Designing a minibinder against a TIGR04076 family protein

The starting design is a helical minibinder of 79 residues. Its first two helices lie against a TIGR04076 family protein from the Terrabacteria group, whose sequence here may represent a single domain.

Target: MKEKKVIAKVIEVRGKGCDLGIKLGDEYVIDINKSDFCGWAYNAIFPYAFALKFGGSFPWEKEENTTCVACPDPYNTVVFKLTAMDE

Starting design: SEQHLLRLALEAARRIEREARGMDSVPQLKQSERQLQALIVALEAKEKNGWISSRNARNALREVRGALRRVEAMIEALQ

Predicted structure:
Amino acid sequence: MKEKKVIAKVIEVRGKGCDLGIKLGDEYVIDINKSDFCGWAYNAIFPYAFALKFGGSFPWEKEENTTCVACPDPYNTVVFKLTAMDE
Amino acid sequence: SEQHLLRLALEAARRIEREARGMDSVPQLKQSERQLQALIVALEAKEKNGWISSRNARNALREVRGALRRVEAMIEALQ
Repeated sequence: MKEKKVIAKVIEVRGKGCDLGIKLGDEYVIDINKSDFCGWAYNAIFPYAFALKFGGSFPWEKEENTTCVACPDPYNTVVFKLTAMDE
Repeated sequence: SEQHLLRLALEAARRIEREARGMDSVPQLKQSERQLQALIVALEAKEKNGWISSRNARNALREVRGALRRVEAMIEALQ
């Protein structure tokens, strides 16, 4: 099985907005080897993207190939929807 | 490489547990618990699909499951 592409899309921004400028609708292709954006958000995303890229399914999700992940900022939280797709 | 995938998983598990030790909130610790569960899913999927050997998966899973048990104990201590 070939690894899947995982895209993290910003679906919610809470508070005054991300101090680093991440905003609603932004999309990131997740690379398990490096971050192109906020390292704290990336660290929160990594375990889930790591599972999704290699065909993992989560027991808490009804739908395959997706999950939601919040960044660790408790005030200006960014919520990402992760989606895995075949390339 | 297999070794690289194993290193990424174990480094993430160690970081998650390290961060959890500084938490005094059940909701935060439950986030850490869920992240460790996701790493277990990732390692199991990689073994099933041939990305890592069963021996190396077993060794990595032992460490991640250990971290998970320790985070679960932290949650119990606060409840």

Binder helix 1 lays L5, L8, A9 and A12 against a hydrophobic patch formed by target I32, F46, F50 and F54, while H4 and R15 supply hydrogen bonds at either end. Helix 2 runs from target W60 and Y48 past P47 and A51 to F54, and the following loop brings binder W51 to the target's N-terminus. All structures and binding effects here are computed, not measured, and may be mistaken.

Each trial modifies the current lead, initially the starting design, and is compared with it. Substitutions always refer to the binder.

Trial 1. Incorporating H4K is predicted to reduce affinity sharply. Both histidine and lysine hydrogen-bond to target N33 from helix 1, so the contacts do not explain the loss. A flexible, charged chain may be a poor substitute for a compact ring here.

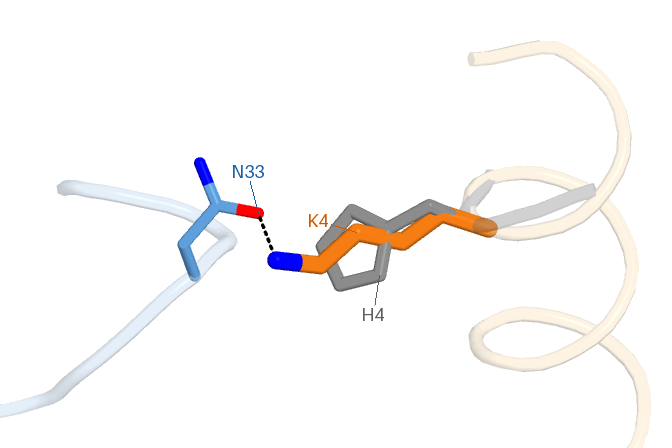
H4K beside target N33, with the old side chain gray, the new one orange and the target's residues blue. Only one of the repeated predictions is pictured each time, with dashes for its possible hydrogen bonds; only those that persist from model to model count as bonds in the text.

Trial 2. Consider L5V, which greatly worsens modelled binding. Leucine spans target F50 and F54, whereas the shorter valine reaches only F50. Binder L39 and A45 pick up contacts with these rings, but K46 loses its hydrogen bond to the target F50 backbone. Leucine's reach appears to matter.

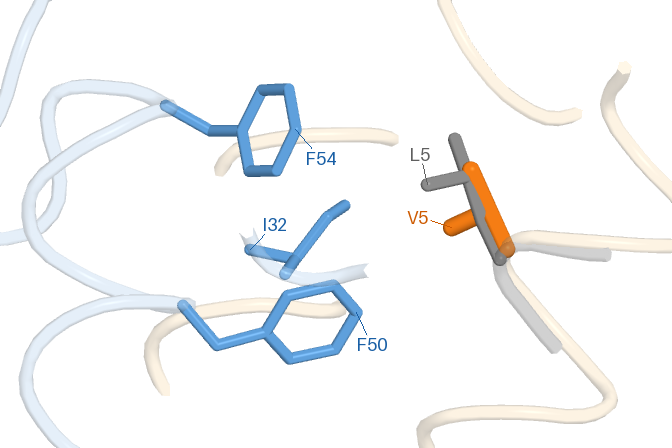
L5V with target I32, F50 and F54.

Trial 3. I'd call L39Y a loser for predicted binding. Tyrosine keeps leucine's contact with target P47 and adds F50, and binder A45 and W51 also gain contacts. However, H4, L5 and L8 lose target N33, F54 and I32, respectively. The bulky ring on helix 2 may be nudging helix 1 out of place.

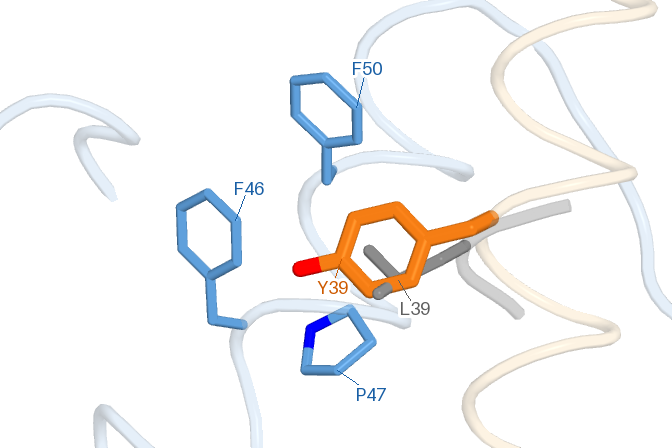
L39Y with target F46, P47 and F50.

Trial 4. Incorporating A38L and K46M, both in helix 2, is expected to cut affinity substantially. L38 extends beyond target P47 and Y48 to F58 and W60. M46 still rests on target F50 and F54, but cannot donate lysine's hydrogen bond. Binder L5 also loses target F50, and Q35 loses Y48. Either substitution could be responsible.

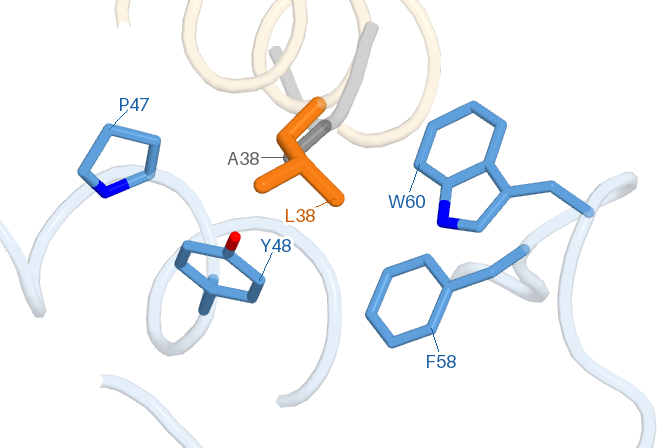
A38L with target P47, Y48, F58 and W60.

Trial 5. Consider A42V, which makes predicted binding much worse. Alanine, in helix 2, nestles against target F50 and A51, while the valine variant cannot be placed on the target with confidence. There is probably too little room for a branched side chain.

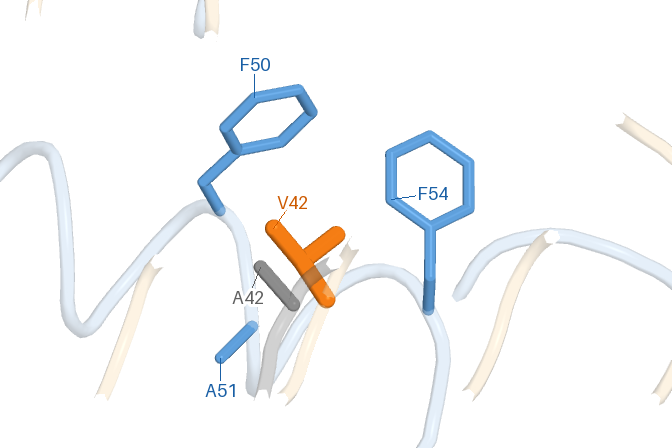
A42V with target F50, A51 and F54.

Trial 6. I'd call L8I with A42L a heavy loser for modelled binding. I8 trades target I32 and F50 for F46, while L42 adds F54 to alanine's contacts. Binder H4 and R15 both lose their hydrogen bonds, and A9 leaves target F50. Crowding at position 42 would fit this rearrangement, although L8I may contribute.

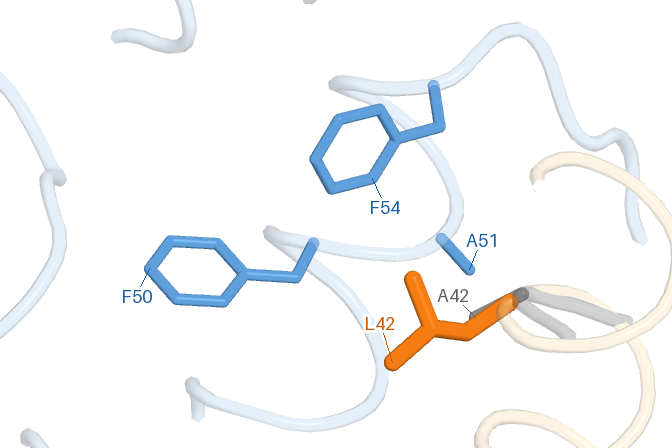
A42L with target F50, A51 and F54.

Trial 7. Incorporating V41A and K46R should, by the prediction, lower affinity steeply. V41 on helix 2 fits against target A51 and the G56–F58 loop, which alanine only grazes. R46 retains target F54 but loses both the packing and the hydrogen bond at F50. Binder R15 and N49 lose hydrogen bonds too. An underfilled hollow is plausible, but the two effects cannot be separated.

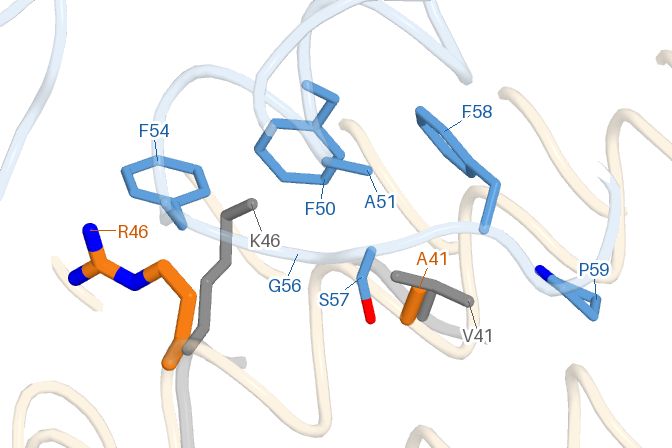
V41A and K46R with target F50, A51, F54 and G56 through P59.

Trial 8. Consider H4T, which severely weakens computed binding. The hydrogen bond to target N33 disappears, and threonine finds no lasting partner. It is probably too short, though trial 1 suggests that reaching N33 is not sufficient either.

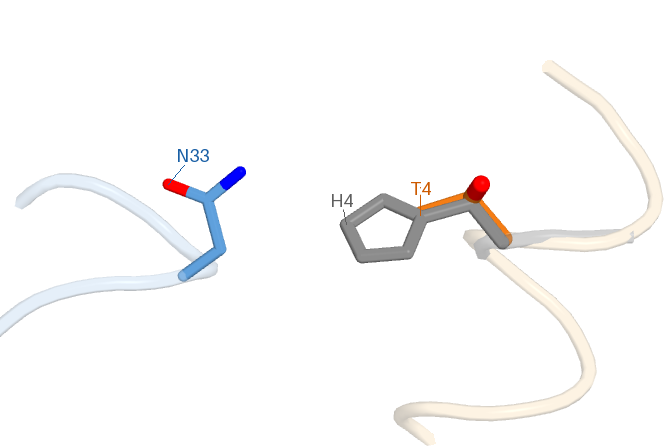
H4T beside target N33.

Trial 9. I'd call W51F with A67V a winner for predicted binding. In the binder loop, phenylalanine keeps tryptophan's packing against target K2, E3 and F54 but gives up its hydrogen bond to the M1 backbone. Position 67, in helix 3, makes no stable target contact with either residue. The contacts leave the gain unexplained: the smaller ring might sit more easily, or valine might firm up the binder's fold. Both substitutions enter the current lead.

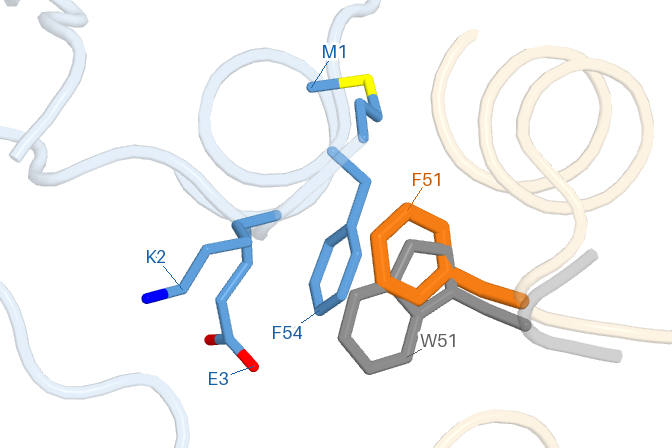
W51F with target M1, K2, E3 and F54.

Trial 10. Incorporating R15K and L39S is predicted to reduce affinity greatly. Arginine lies against target N43 and hydrogen-bonds to its backbone, while lysine offers a hydrogen bond without that packing. Small, polar serine scarcely reaches target P47. Binder A9 also loses target F50, and K46 loses its hydrogen bond. Both substitutions thin the interface, so either may be at fault.

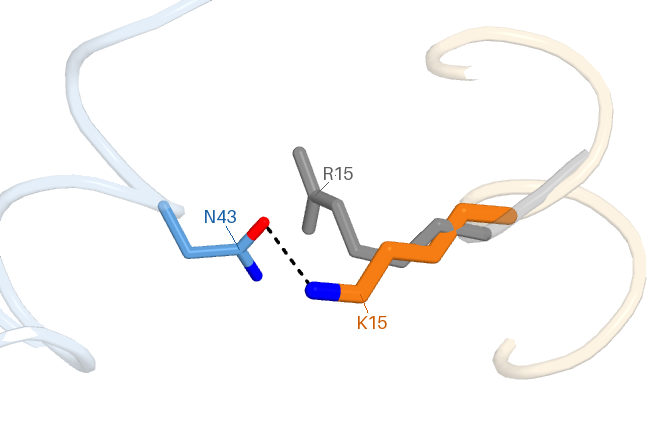
R15K beside target N43.

Trial 11. Consider Q35E, which leaves modelled binding far weaker. Glutamate on helix 2 keeps the contacts with target P47 and Y48, and its backbone gains a hydrogen bond to Y48, while binder F51 loses target E3. These shifts hardly explain so large a drop. Partly burying a negative charge against nonpolar rings may be the cost.

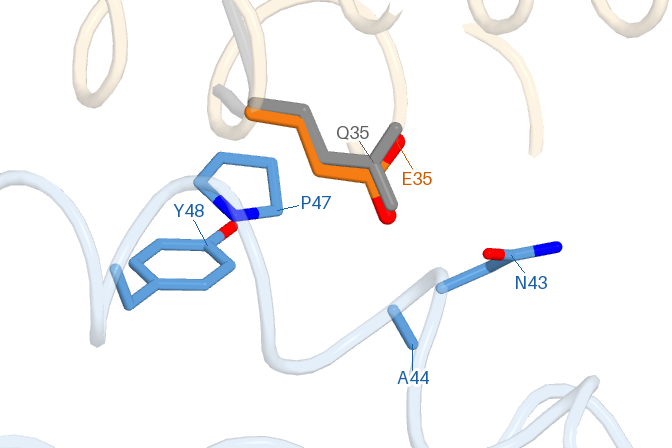
Q35E with target N43, A44, P47 and Y48.

Trial 12. I'd call K46Q a winner for computed binding. Glutamine stays on target F54 but gives up lysine's packing and hydrogen bond at F50. Binder A9 also loses target F50, and V41 loses S57. The contacts alone would not suggest a gain, but a neutral amide may be easier than a charge to accommodate beside these aromatic rings. K46Q joins the current lead.

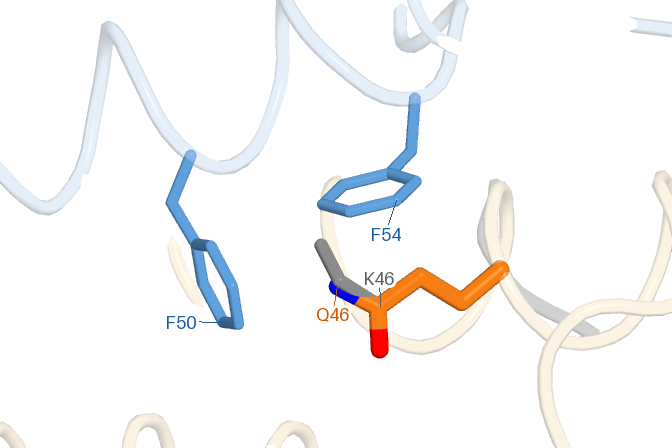
K46Q with target F50 and F54.

Trial 13. Incorporating Q46K and F51W is expected to reduce affinity sharply. These reversions restore the hydrogen bonds to the backbones of target F50 and M1, so those bonds evidently do not guarantee a better design. W51 also trades packing on target M1 and E3 for K2. This variant is the starting design plus A67V, which suggests that V67 alone cannot account for the progress so far.

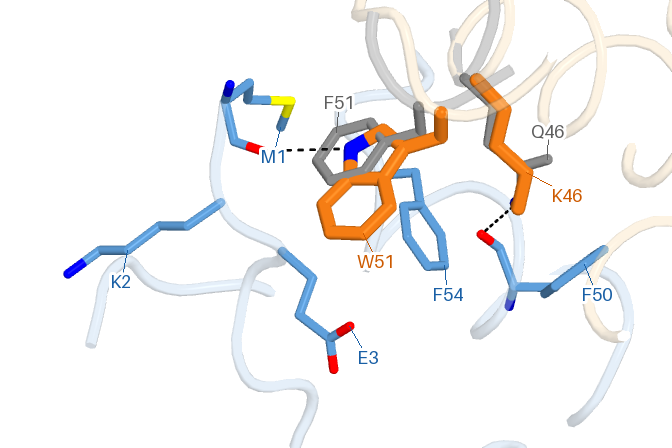
F51W and Q46K with target M1, K2, E3, F50 and F54.

Trial 14. Consider A9R, which worsens predicted binding considerably. Alanine on helix 1 now only brushes target F50. Arginine packs against it, but binder Q37 loses target W60. The long, charged chain probably suits this hydrophobic patch poorly and may shift the binder.

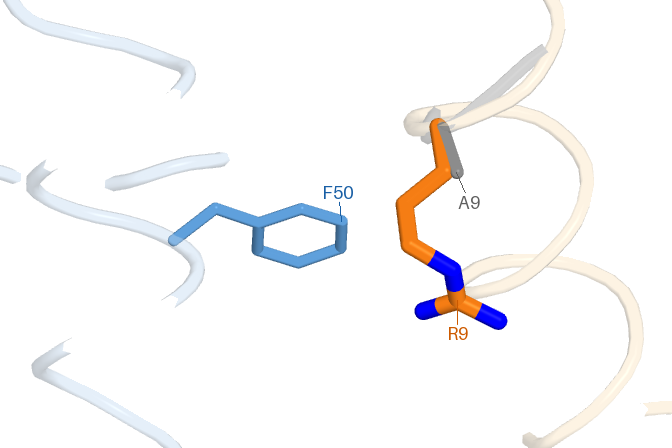
A9R beside target F50.

Trial 15. I'd call R34I with Q35L a loser for modelled binding. On helix 2, I34 keeps target Y48 and W60, and L35 keeps P47 and Y48. Binder Q31 gains a hydrogen bond to target Y48, but R15 loses its bond to N43 and Q37 leaves W60. The more hydrophobic pair reaches no new partners, and neither substitution can be singled out.

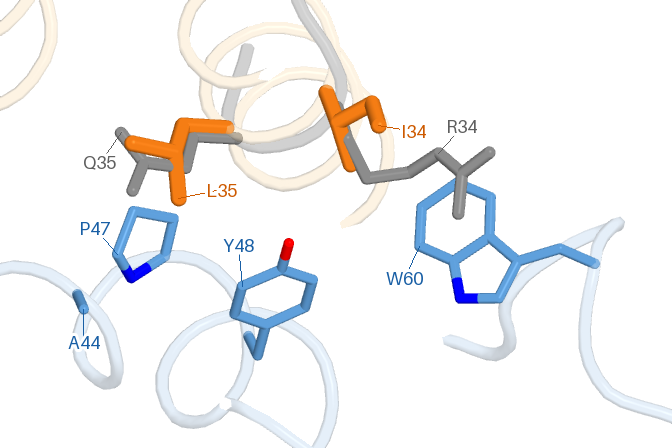
Q35L and R34I with target A44, P47, Y48 and W60.

Trial 16. Incorporating A42K is predicted to reduce affinity drastically. As with valine, no reliable bound arrangement emerges. Lysine would bring both bulk and charge to the spot where alanine meets target F50 and A51, which again suggests a tight fit.

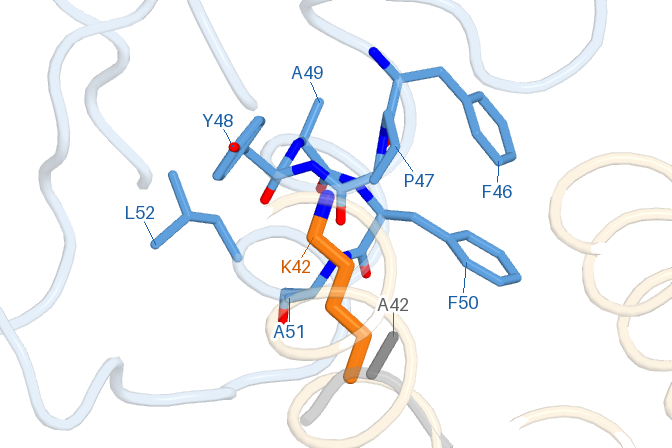
A42K laid onto the earlier design's pose, with target F46 through L52.

The best design is the current lead from trial 12, which carries K46Q, W51F and A67V. It is predicted to bind far better than the starting design, and its interface is modelled with confidence.

Final design: SEQHLLRLALEAARRIEREARGMDSVPQLKQSERQLQALIVALEAQEKNGFISSRNARNALREVRGVLRRVEAMIEALQ

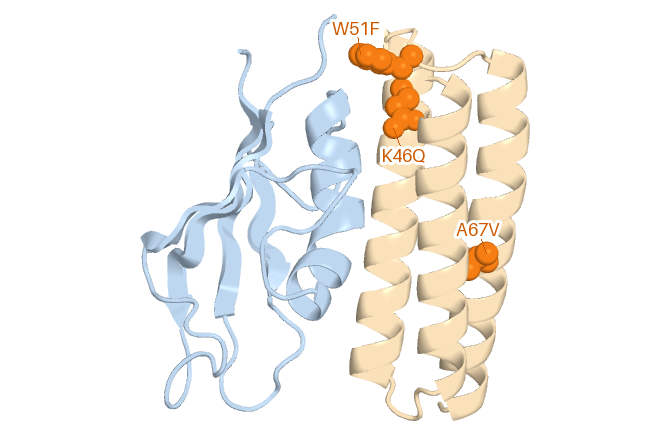
The whole final complex, with the target pale blue, the binder pale orange and the side chains that differ from the start as orange spheres.

The predictions favor a binder that covers the target's aromatic patch with closely sized side chains. On helix 1, that means leucines at 5 and 8 against target F50, F54 and I32, alanines at 9 and 12, and H4 and R15 bonding to target N33 and N43. On helix 2, alanine at 42 is the clearest preference, since every design with a larger residue there fares much worse. Leucine is favored over tyrosine at 39, against target P47. The support for binder A38, V41, L8, R15 and R34 comes only from paired substitutions, and A12 is untested.

Around target F54, the predictions favor neutral glutamine at binder position 46 and phenylalanine at 51, the latter introduced alongside V67. They disfavor bulk at 42, a shorter side chain at 5, lysine or threonine at 4, arginine at 9 and glutamate at 35. On this target, fit appears to count for more than an extra contact or hydrogen bond.